Editing a nanobody against a Mytilus RNase H-like protein

The site on this target, a reverse transcriptase RNase H-like domain-containing protein from Mytilus, poses a problem of mixed chemistry. Valines and leucines lie among charged side chains, next to a loop rich in proline and cysteine. A binder has to cover the nonpolar groups without stranding polar ones away from water. All structures and outcomes here are computed, and none has been checked by experiment.

Target sequence: MRVIIPGRSFISYLLNIAHSVKELHHHVTLNSSCKNDLLLWHKFLDQWNGISFFIDDNIVNASDFDLYTDAASTVGFGGYFKNRWFQALWPVEMKLDTELSLSMAYMELYPIVIAAIIWGNEWSGNRILFHCDNMATVLIIKKGRSKSLEIMRLMRRLTWCSAKYNVIIYATHVAGKCNTIADALSRLQMDRSRQLCPTASVEPCHCPPHSEILWN

Starting nanobody: QVQLVESGGGVVQPGRSLRLSCAASGSISSIVVMGWYRQAPGKQRELVASIYIKSGIKNYADSVKGRFTISRDNSKNTMYLQMNSLKPEDTAVYYCYAHALEYDSSGRPVGDLYWGQGTQVTVSS

Predicted complex (target, then binder):
């Protein structure tokens, strides 16, 4: 039996500060990253029902719980799960914030967080395998850490979903040519996506707004 | 190219209503989502409401849910924002926006963002 410890991503910056202090008697000033970790803990504890989360290690392989996502850097993102789907253009807020740097790993992680918000409740008690064609993103999810502050904001949100819904999230690499439905969705190519998956639902799942993705 | 023209701003007392309009012209078939952002003095531009053209899915900022309603008149290519129960904190310049799917010279899809000129809404006694 594996236990998800929801605080790892929330306190990662606090741990880095503690390791950087040379002597224990030094005072440490909280920065915005430490305050964000504490705010995420406060939000978690407000919603937590007091029941421990345990994930069964013998959950069968994820063939029934495969998630496909993709990102098109100049267009948007998309995801596909059991004939249901979502797609959207990149949030306007990303274009307005001139200090925001969008790496390919960030853009690939974004729809994974969207999927966890939309469908995480349905995944409860299971292992979910994310198929991603970016190896850096796969490694970030596997380690639960990144040096990028913006990627860590996404990872904290993903960890919250994992703890809230009692789900283990894994990522694995898939060649881009094998991810055709998600690629079509990320480019808003509706005729192509309908031809690739004619049994997909008529209506998309609703994407949450950017403000629900990144908690400050 | 997409052109957007807002109208309907003004000065109103708290608790009153205004209706903003945004007329779209040009390459309107490429528009995927339209909506409103607002910017108060010294603050960042923030989403107020949006509507996806094909699906009709709407989004609202938490601060305006239940008070504001976004709608669209397909026959006039015009989008509206009905603003009820206005508060002083709603005072801002309101910008209409459109996010379009267009194609570059090599045929690759690109999301392009268009803004209106902005219309002032002031809520004060």
């Amino acid at each position: 039996m594996r236990v998800i410890i929801p605080g790892r991503s929330f306190i990662s910056y606090l741990l880095n500060i503690a390791h950087s202090v040379k002597e224990l008697h030094h005072h440490v000033t909280l920065n915005s990253s430490c305050k964000n970790d504490l705010l995420l803990w406060h939000k978690f504890l407000d919603q937590w029902n007091g029941i421990s989360f345990f994930i069964d290690d013998n959950i069968v392989n994820a063939s029934d719980f495969d998630l496909y996502t993709d990102a098109a850097s100049t267009v948007g993102f998309g995801g596909y799960f059991k004939n249901r789907w979502f797609q959207a253009l990149w949030p306007v807020e990303m274009k307005l914030d001139t200090e925001l740097s969008l790496s390919m790993a960030y853009m690939e992680l974004y729809p994974i967080v969207i999927a966890a918000i939309i469908w995480g409740n349905e995944w409860s008690g299971n292992r979910i395998l994310f198929h991603c064609d970016n190896m850096a993103t796969v490694l970030i999810i596997k380690k639960g850490r990144s040096k990028s502050l913006e990627i860590m904001r996404l990872m904290r949100r993903l960890t919250w979903c994992s703890a809230k819904y009692n789900v283990i999230i894994y990522a694995t690499h898939v060649a881009g040519k094998c991810n055709t439905i998600a690629d079509a969705l990320s480019r808003l190519q509706m005729d192509r996506s309908r031809q690739l998956c004619p049994t997909a639902s008529v209506e998309p799942c609703h994407c949450p707004p950017h403000s629900e993705i990144l908690w400050n | 190219q997409v052109q957007l023209v807002e109208s309907g701003g003004g000065v109103v007392q708290p608790g009153r209503s205004l209706r903003l309009s945004c007329a779209a012209s040009g390459s309107i078939s490429s528009i995927v989502v339209m909506g409103w952002y607002r910017q108060a003095p010294g603050k960042q531009r923030e989403l107020v409401a949006s509507i996806y053209i094909k699906s009709g899915i709407k989004n609202y900022a938490d601060s305006v849910k239940g008070r504001f309603t976004i709608s669209r008149d397909n026959s006039k290519n015009t989008m509206y924002l009905q603003m009820n129960s206005l508060k002083p904190e709603d005072t801002a310049v309101y910008y209409c926006y459109a996010h379009a799917l267009e194609y570059d010279s090599s045929g690759r899809p690109v999301g392009d963002l268009y803004w209106g000129q902005g219309t002032q809404v002031t809520v004060s006694s």

Residues are numbered sequentially along each chain, not by an antibody scheme. Each mutant is built on the running best, initially the starting nanobody, and compared with it.

Mutant 1. With H99F, predicted affinity decreases sharply. The binder's His99, in CDR3, lies against target Leu89 and Lys95 and hydrogen-bonds to the lysine. Phenylalanine keeps a flat ring but has no polar atoms, so losing that bond is a plausible cause. The model cannot place this mutant reliably, leaving its contacts unknown.

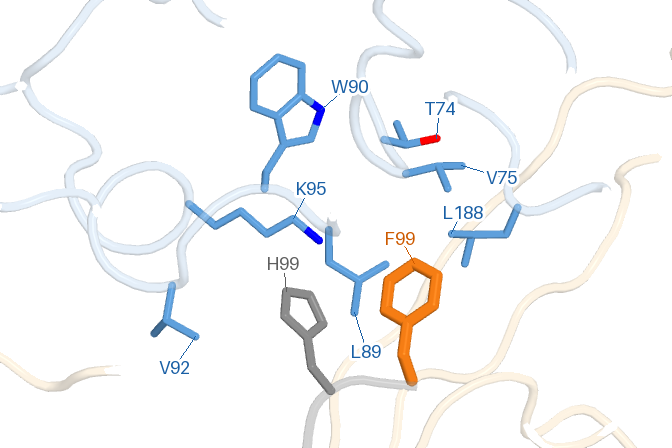
H99F near target Leu89, Trp90, Val92 and Lys95, with the old side chain gray, the new one orange and the target's residues blue. Each close-up shows one of several predicted models, with close polar atoms joined by dashes; the text counts only contacts that most of the models share.

Mutant 2. H99L is far inferior by the score. Leucine could in principle suit target Leu89, but it too cannot replace the histidine's hydrogen bond to Lys95, and no dependable complex emerges. With an aromatic and an aliphatic replacement both faring badly, nonpolar contact alone seems insufficient here.

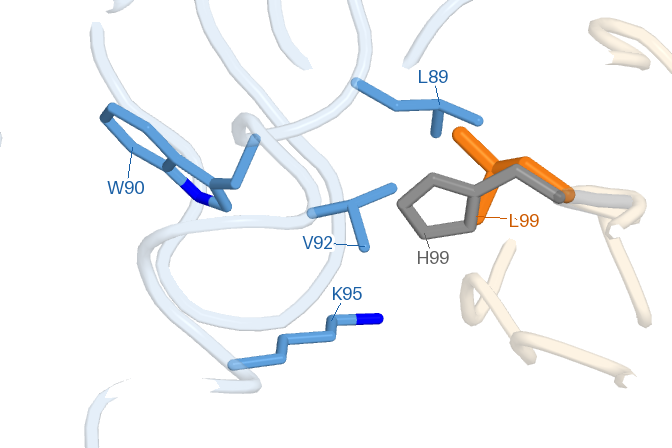
H99L laid onto the earlier design's pose, with target Leu89, Trp90, Val92 and Lys95.

Mutant 3. L101R is much less likely to bind, by the model. The binder's Leu101, also in CDR3, rests on target Val75, a simple hydrophobic pairing. Arginine brings a long, charged side chain that is costly to remove from water, and target Arg187 nearby might repel it. This is inference, since the mutant's placement is uncertain.

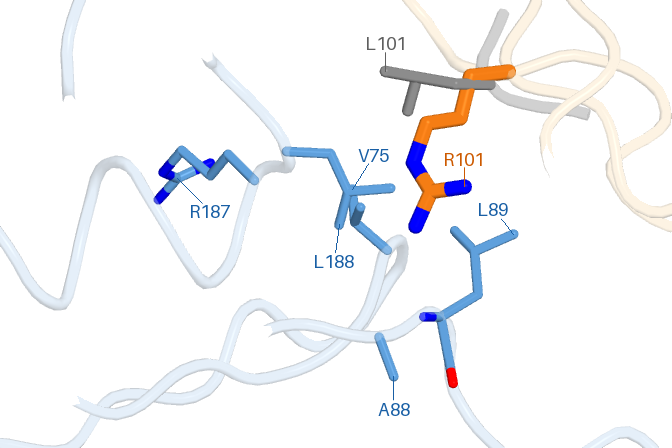
L101R laid onto the earlier design's pose, with target Val75, Leu89, Arg187 and Leu188.

Mutant 4. N59G is predicted to be very harmful. The binder's Asn59, in CDR2, hydrogen-bonds to His206 in the target's proline-rich loop. Glycine removes the amide and loosens the backbone, and either change could explain why the model no longer settles on a binding mode.

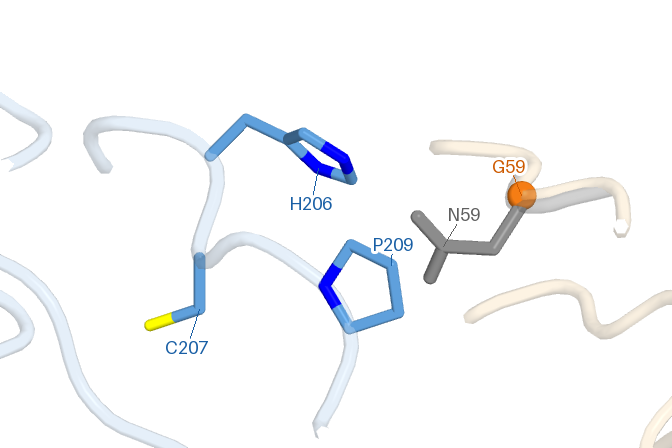
N59G laid onto the earlier design's pose, with target His206, Cys207 and Pro209.

Mutant 5. For L113F, predicted affinity decreases steeply. Leu113 of the binder's CDR3 fits against target Val92 and Lys95. Phenylalanine is still hydrophobic but is larger and more rigid, so shape is the likelier problem. There is no trustworthy structure in which to confirm a clash.

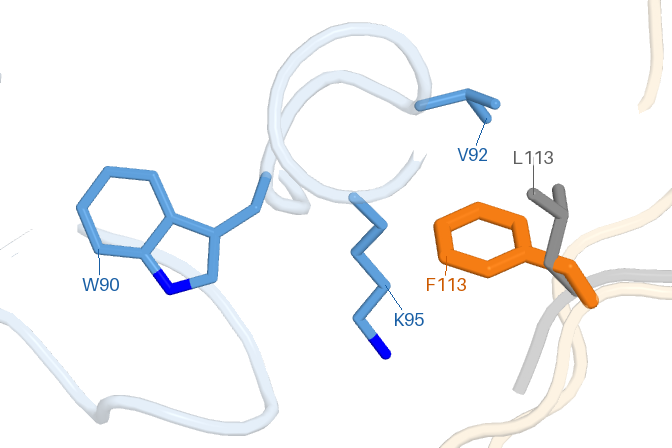
L113F beside target Trp90, Val92 and Lys95.

Mutant 6. N59D+Y97I is far inferior by the score. Aspartate puts a negative charge, with no hydrogen-bond donor, where the binder's Asn59 meets target His206. Isoleucine replaces the ring of Tyr97, which covers target Val92 from the base of CDR3. The resulting complex is too uncertain to read, and either edit or both could be responsible.

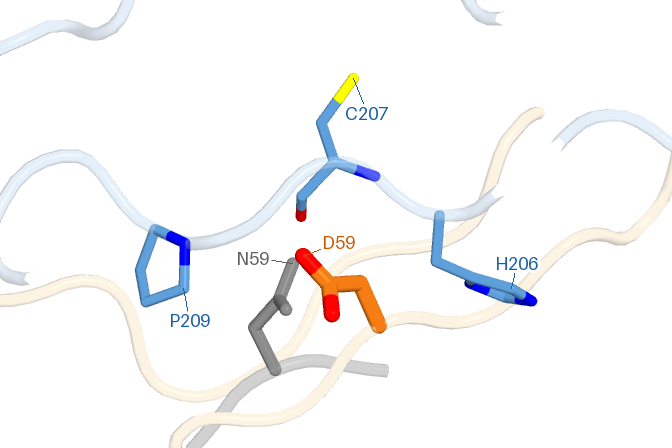
The N59D edit beside target His206, Cys207 and Pro209.

Mutant 7. G111R is much less likely to bind, by the model. The binder's Gly111, in CDR3, uses its backbone to hydrogen-bond to the backbone of target Thr74 and to Lys95. Such a close approach probably leaves too little room for arginine, whose charge would also sit near the lysine's. No reliable arrangement is found.

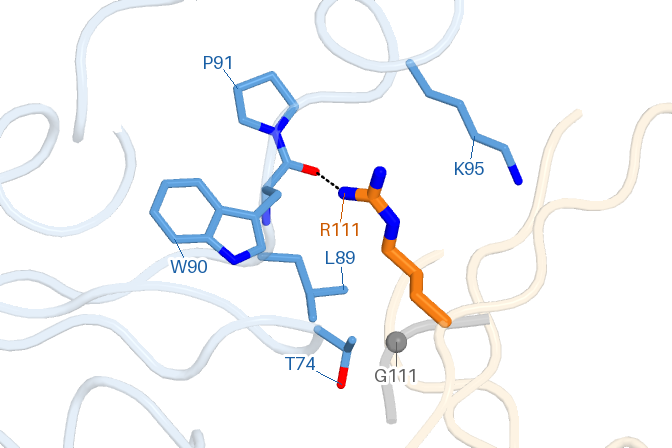
G111R among target Thr74, Leu89, Trp90 and Lys95.

Mutant 8. L113Y is predicted to be strongly harmful. Tyrosine offers a hydroxyl as well as a ring where the binder's leucine meets target Val92 and Lys95, yet the docking is as unresolved as with phenylalanine. Both results suggest that this spot does not accommodate an aromatic ring. The starting nanobody remains the running best.

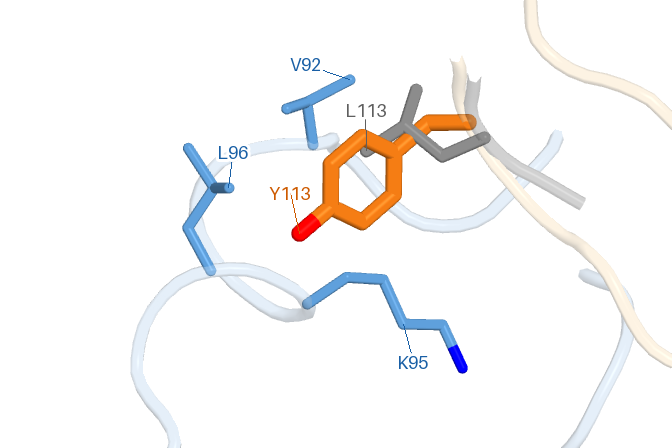
L113Y beside target Val92, Lys95 and Leu96.

Mutant 9. With H99Q, predicted affinity increases. The binder's Gln99 keeps the histidine's contact with target Leu89, adds Val92, and hydrogen-bonds to the backbone of Trp90 in place of Lys95. Elsewhere, the backbone of binder Lys58 gains a hydrogen bond to target His206, while framework Arg45 leaves target Leu96. Alongside phenylalanine and leucine, this suggests that position 99 needs a hydrogen-bonding group, though its partner need not be the lysine. This mutant becomes the running best.

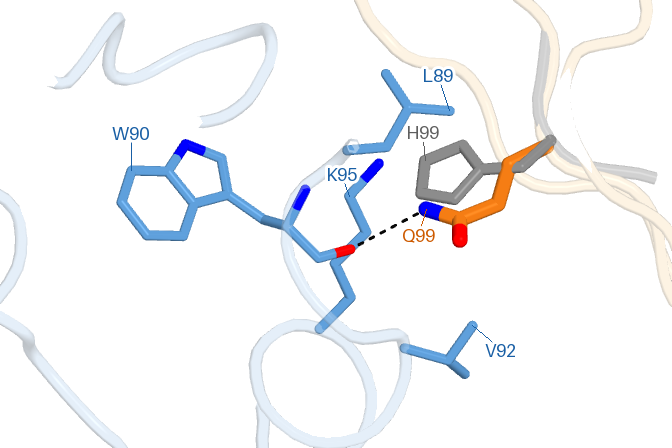
H99Q among target Leu89, Trp90, Val92 and Lys95.

Mutant 10. K54S+I57Q is superior by the score. Both edits are in the binder's CDR2. Position 54 has no lasting contact with the target as lysine or serine. Gln57 lies against target His206 as the isoleucine did, and binder Asn59 stops nestling against that histidine while keeping its hydrogen bond. These contacts do not explain the gain. An amide may suit the exposed backbone of this target loop, but neither edit is tested alone. Both are carried forward in the running best.

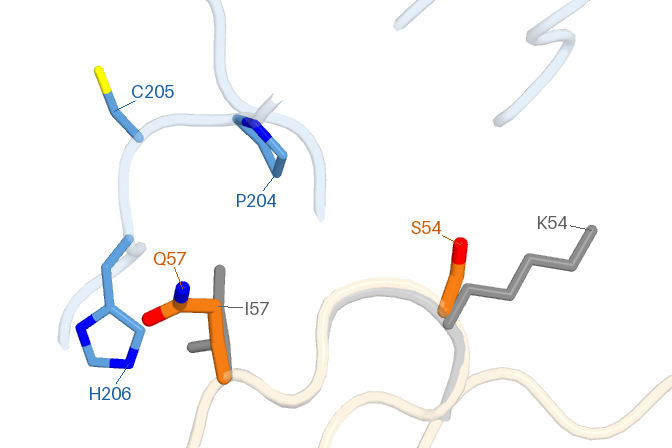
I57Q and K54S, with target Pro204, Cys205 and His206.

Mutant 11. A100S is less likely to bind, by the model. The binder's Ala100, in CDR3, only grazes target Leu89, and serine makes no persistent contact. The surroundings shift, however. Binder Gln99 trades its bond to the target's Trp90 backbone for one to Lys95, Val33 replaces Val32 against target Leu89, and Asn59 leaves target Pro209. Binder Tyr103 gains a hydrogen bond to the backbone of target Arg187. The added hydroxyl may disturb how CDR3 sits, and the alanine is kept.

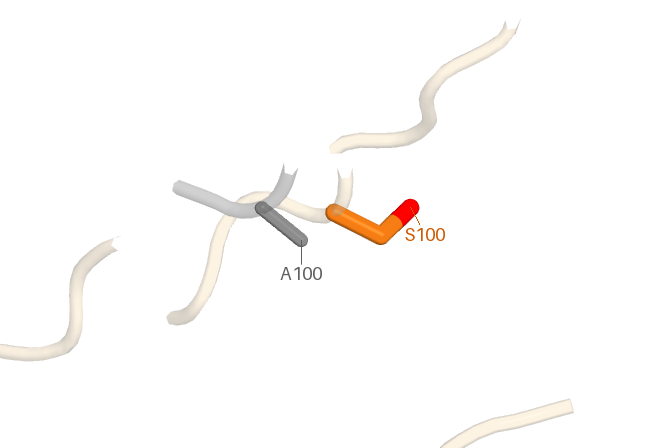
A100S, with no target residue close enough to be drawn.

Mutant 12. With N59F+P109E, predicted affinity decreases greatly. The binder's Phe59 still touches target Pro209 but loses the asparagine's hydrogen bond to His206. In CDR3, Glu109 keeps the proline's backbone bond to target Thr74 and gives up its contact with Val75. Instead it lies along target Arg187, forms a salt bridge with it and hydrogen-bonds to Gln189. These attractive pairings evidently do not make up for the losses, perhaps because water competes for exposed charges. The two edits cannot be judged separately, and both are dropped.

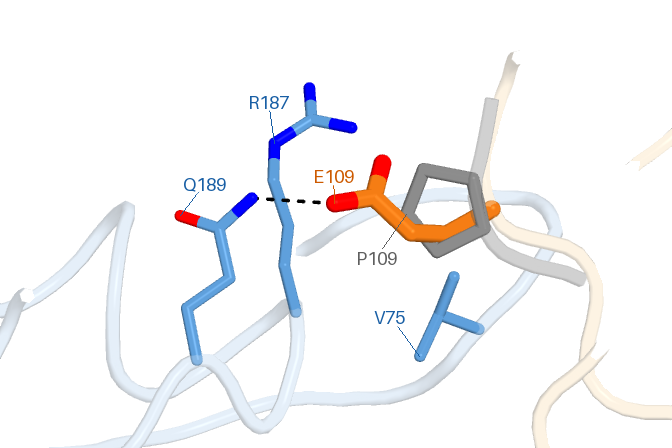
The P109E edit with target Val75, Arg187 and Gln189.

Mutant 13. G111A is predicted to be helpful. The binder's Ala111 retains both of glycine's backbone hydrogen bonds, to target Thr74 and Lys95, and adds contact with Leu89. Binder Val110 now touches target Thr74, and Gln99 gains a bond to Lys95. A methyl group probably fills a gap too small for arginine, and may also stiffen the loop. This mutant is the new running best.

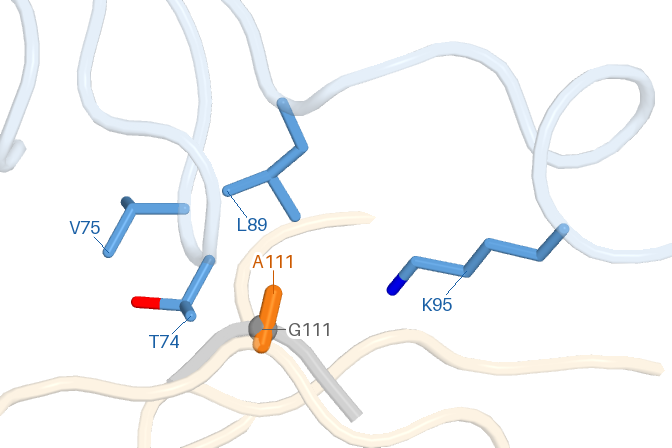
G111A among target Thr74, Val75, Leu89 and Lys95.

Mutant 14. I28T+R108N is predicted to be harmless, with no clear benefit. Position 28, in the binder's CDR1, stays clear of the target as either residue. Arg108 in CDR3 only brushes target Thr74, and asparagine makes no regular contact. Little is at stake at these peripheral positions, and the running best is unchanged.

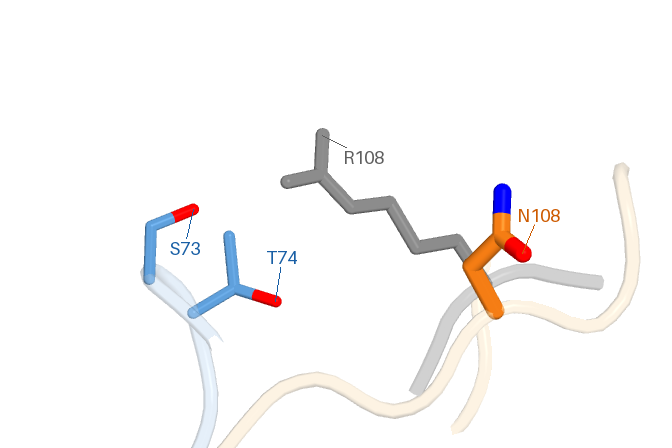
The R108N edit near target Ser73 and Thr74.

Mutant 15. Y103T+D112S is about level with the running best by the score. In the binder's CDR3, neither tyrosine nor threonine at 103 engages the target consistently, and position 112 is only marginally in touch with target Lys95 before and after. Framework Trp115 loses contact with target Leu96 at no evident cost. The aspartate's charge thus seems to contribute little despite the nearby lysine. These edits are not carried forward.

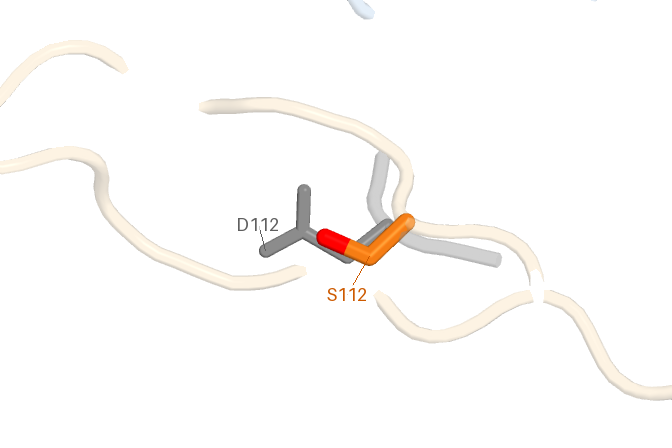
The D112S edit, with no target residue near enough to be shown.

The overall best is mutant 13, which carries K54S+I57Q+H99Q+G111A. It is far superior to the starting nanobody by the score, and its interface is predicted with confidence.

Final nanobody: QVQLVESGGGVVQPGRSLRLSCAASGSISSIVVMGWYRQAPGKQRELVASIYISSGQKNYADSVKGRFTISRDNSKNTMYLQMNSLKPEDTAVYYCYAQALEYDSSGRPVADLYWGQGTQVTVSS

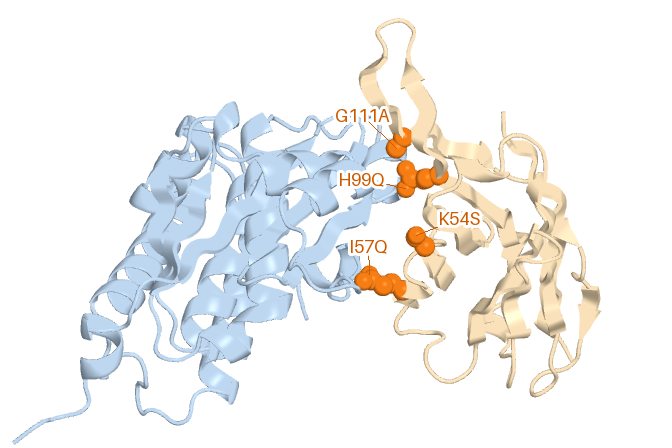
The whole final complex, with the target pale blue, the binder pale orange and the side chains that differ from the start as orange spheres.

For this target, the predictions favor closely fitted nonpolar contacts combined with neutral hydrogen-bonding groups. In the binder's CDR3, they favor glutamine at 99, which touches target Leu89 and Val92 while bonding to the Trp90 backbone and Lys95. They favor alanine at 111, against target Leu89, with its backbone bonded to Thr74 and Lys95. Binder Leu101 and Pro109 cover target Val75, while Leu113, Tyr97 and framework Tyr37 and Trp115 gather around target Val92. Binder Val32 meets target Leu89 and Leu188, though it and the framework residues are not tested by any edit.

In CDR2, the favored design presents amides to the target's proline-rich loop. Binder Asn59 bonds to target His206 and the Cys207 backbone. In the final model, binder Gln57 bonds to the backbones of target Pro204, Cys205 and Cys207, although its benefit is seen only together with Ser54.

The predictions argue against phenylalanine or leucine at binder position 99, serine at 100, arginine at 101 or 111, aromatic rings at 113, and loss of the amide at 59. Positions 28, 103, 108 and 112 appear tolerant of the small polar replacements tried.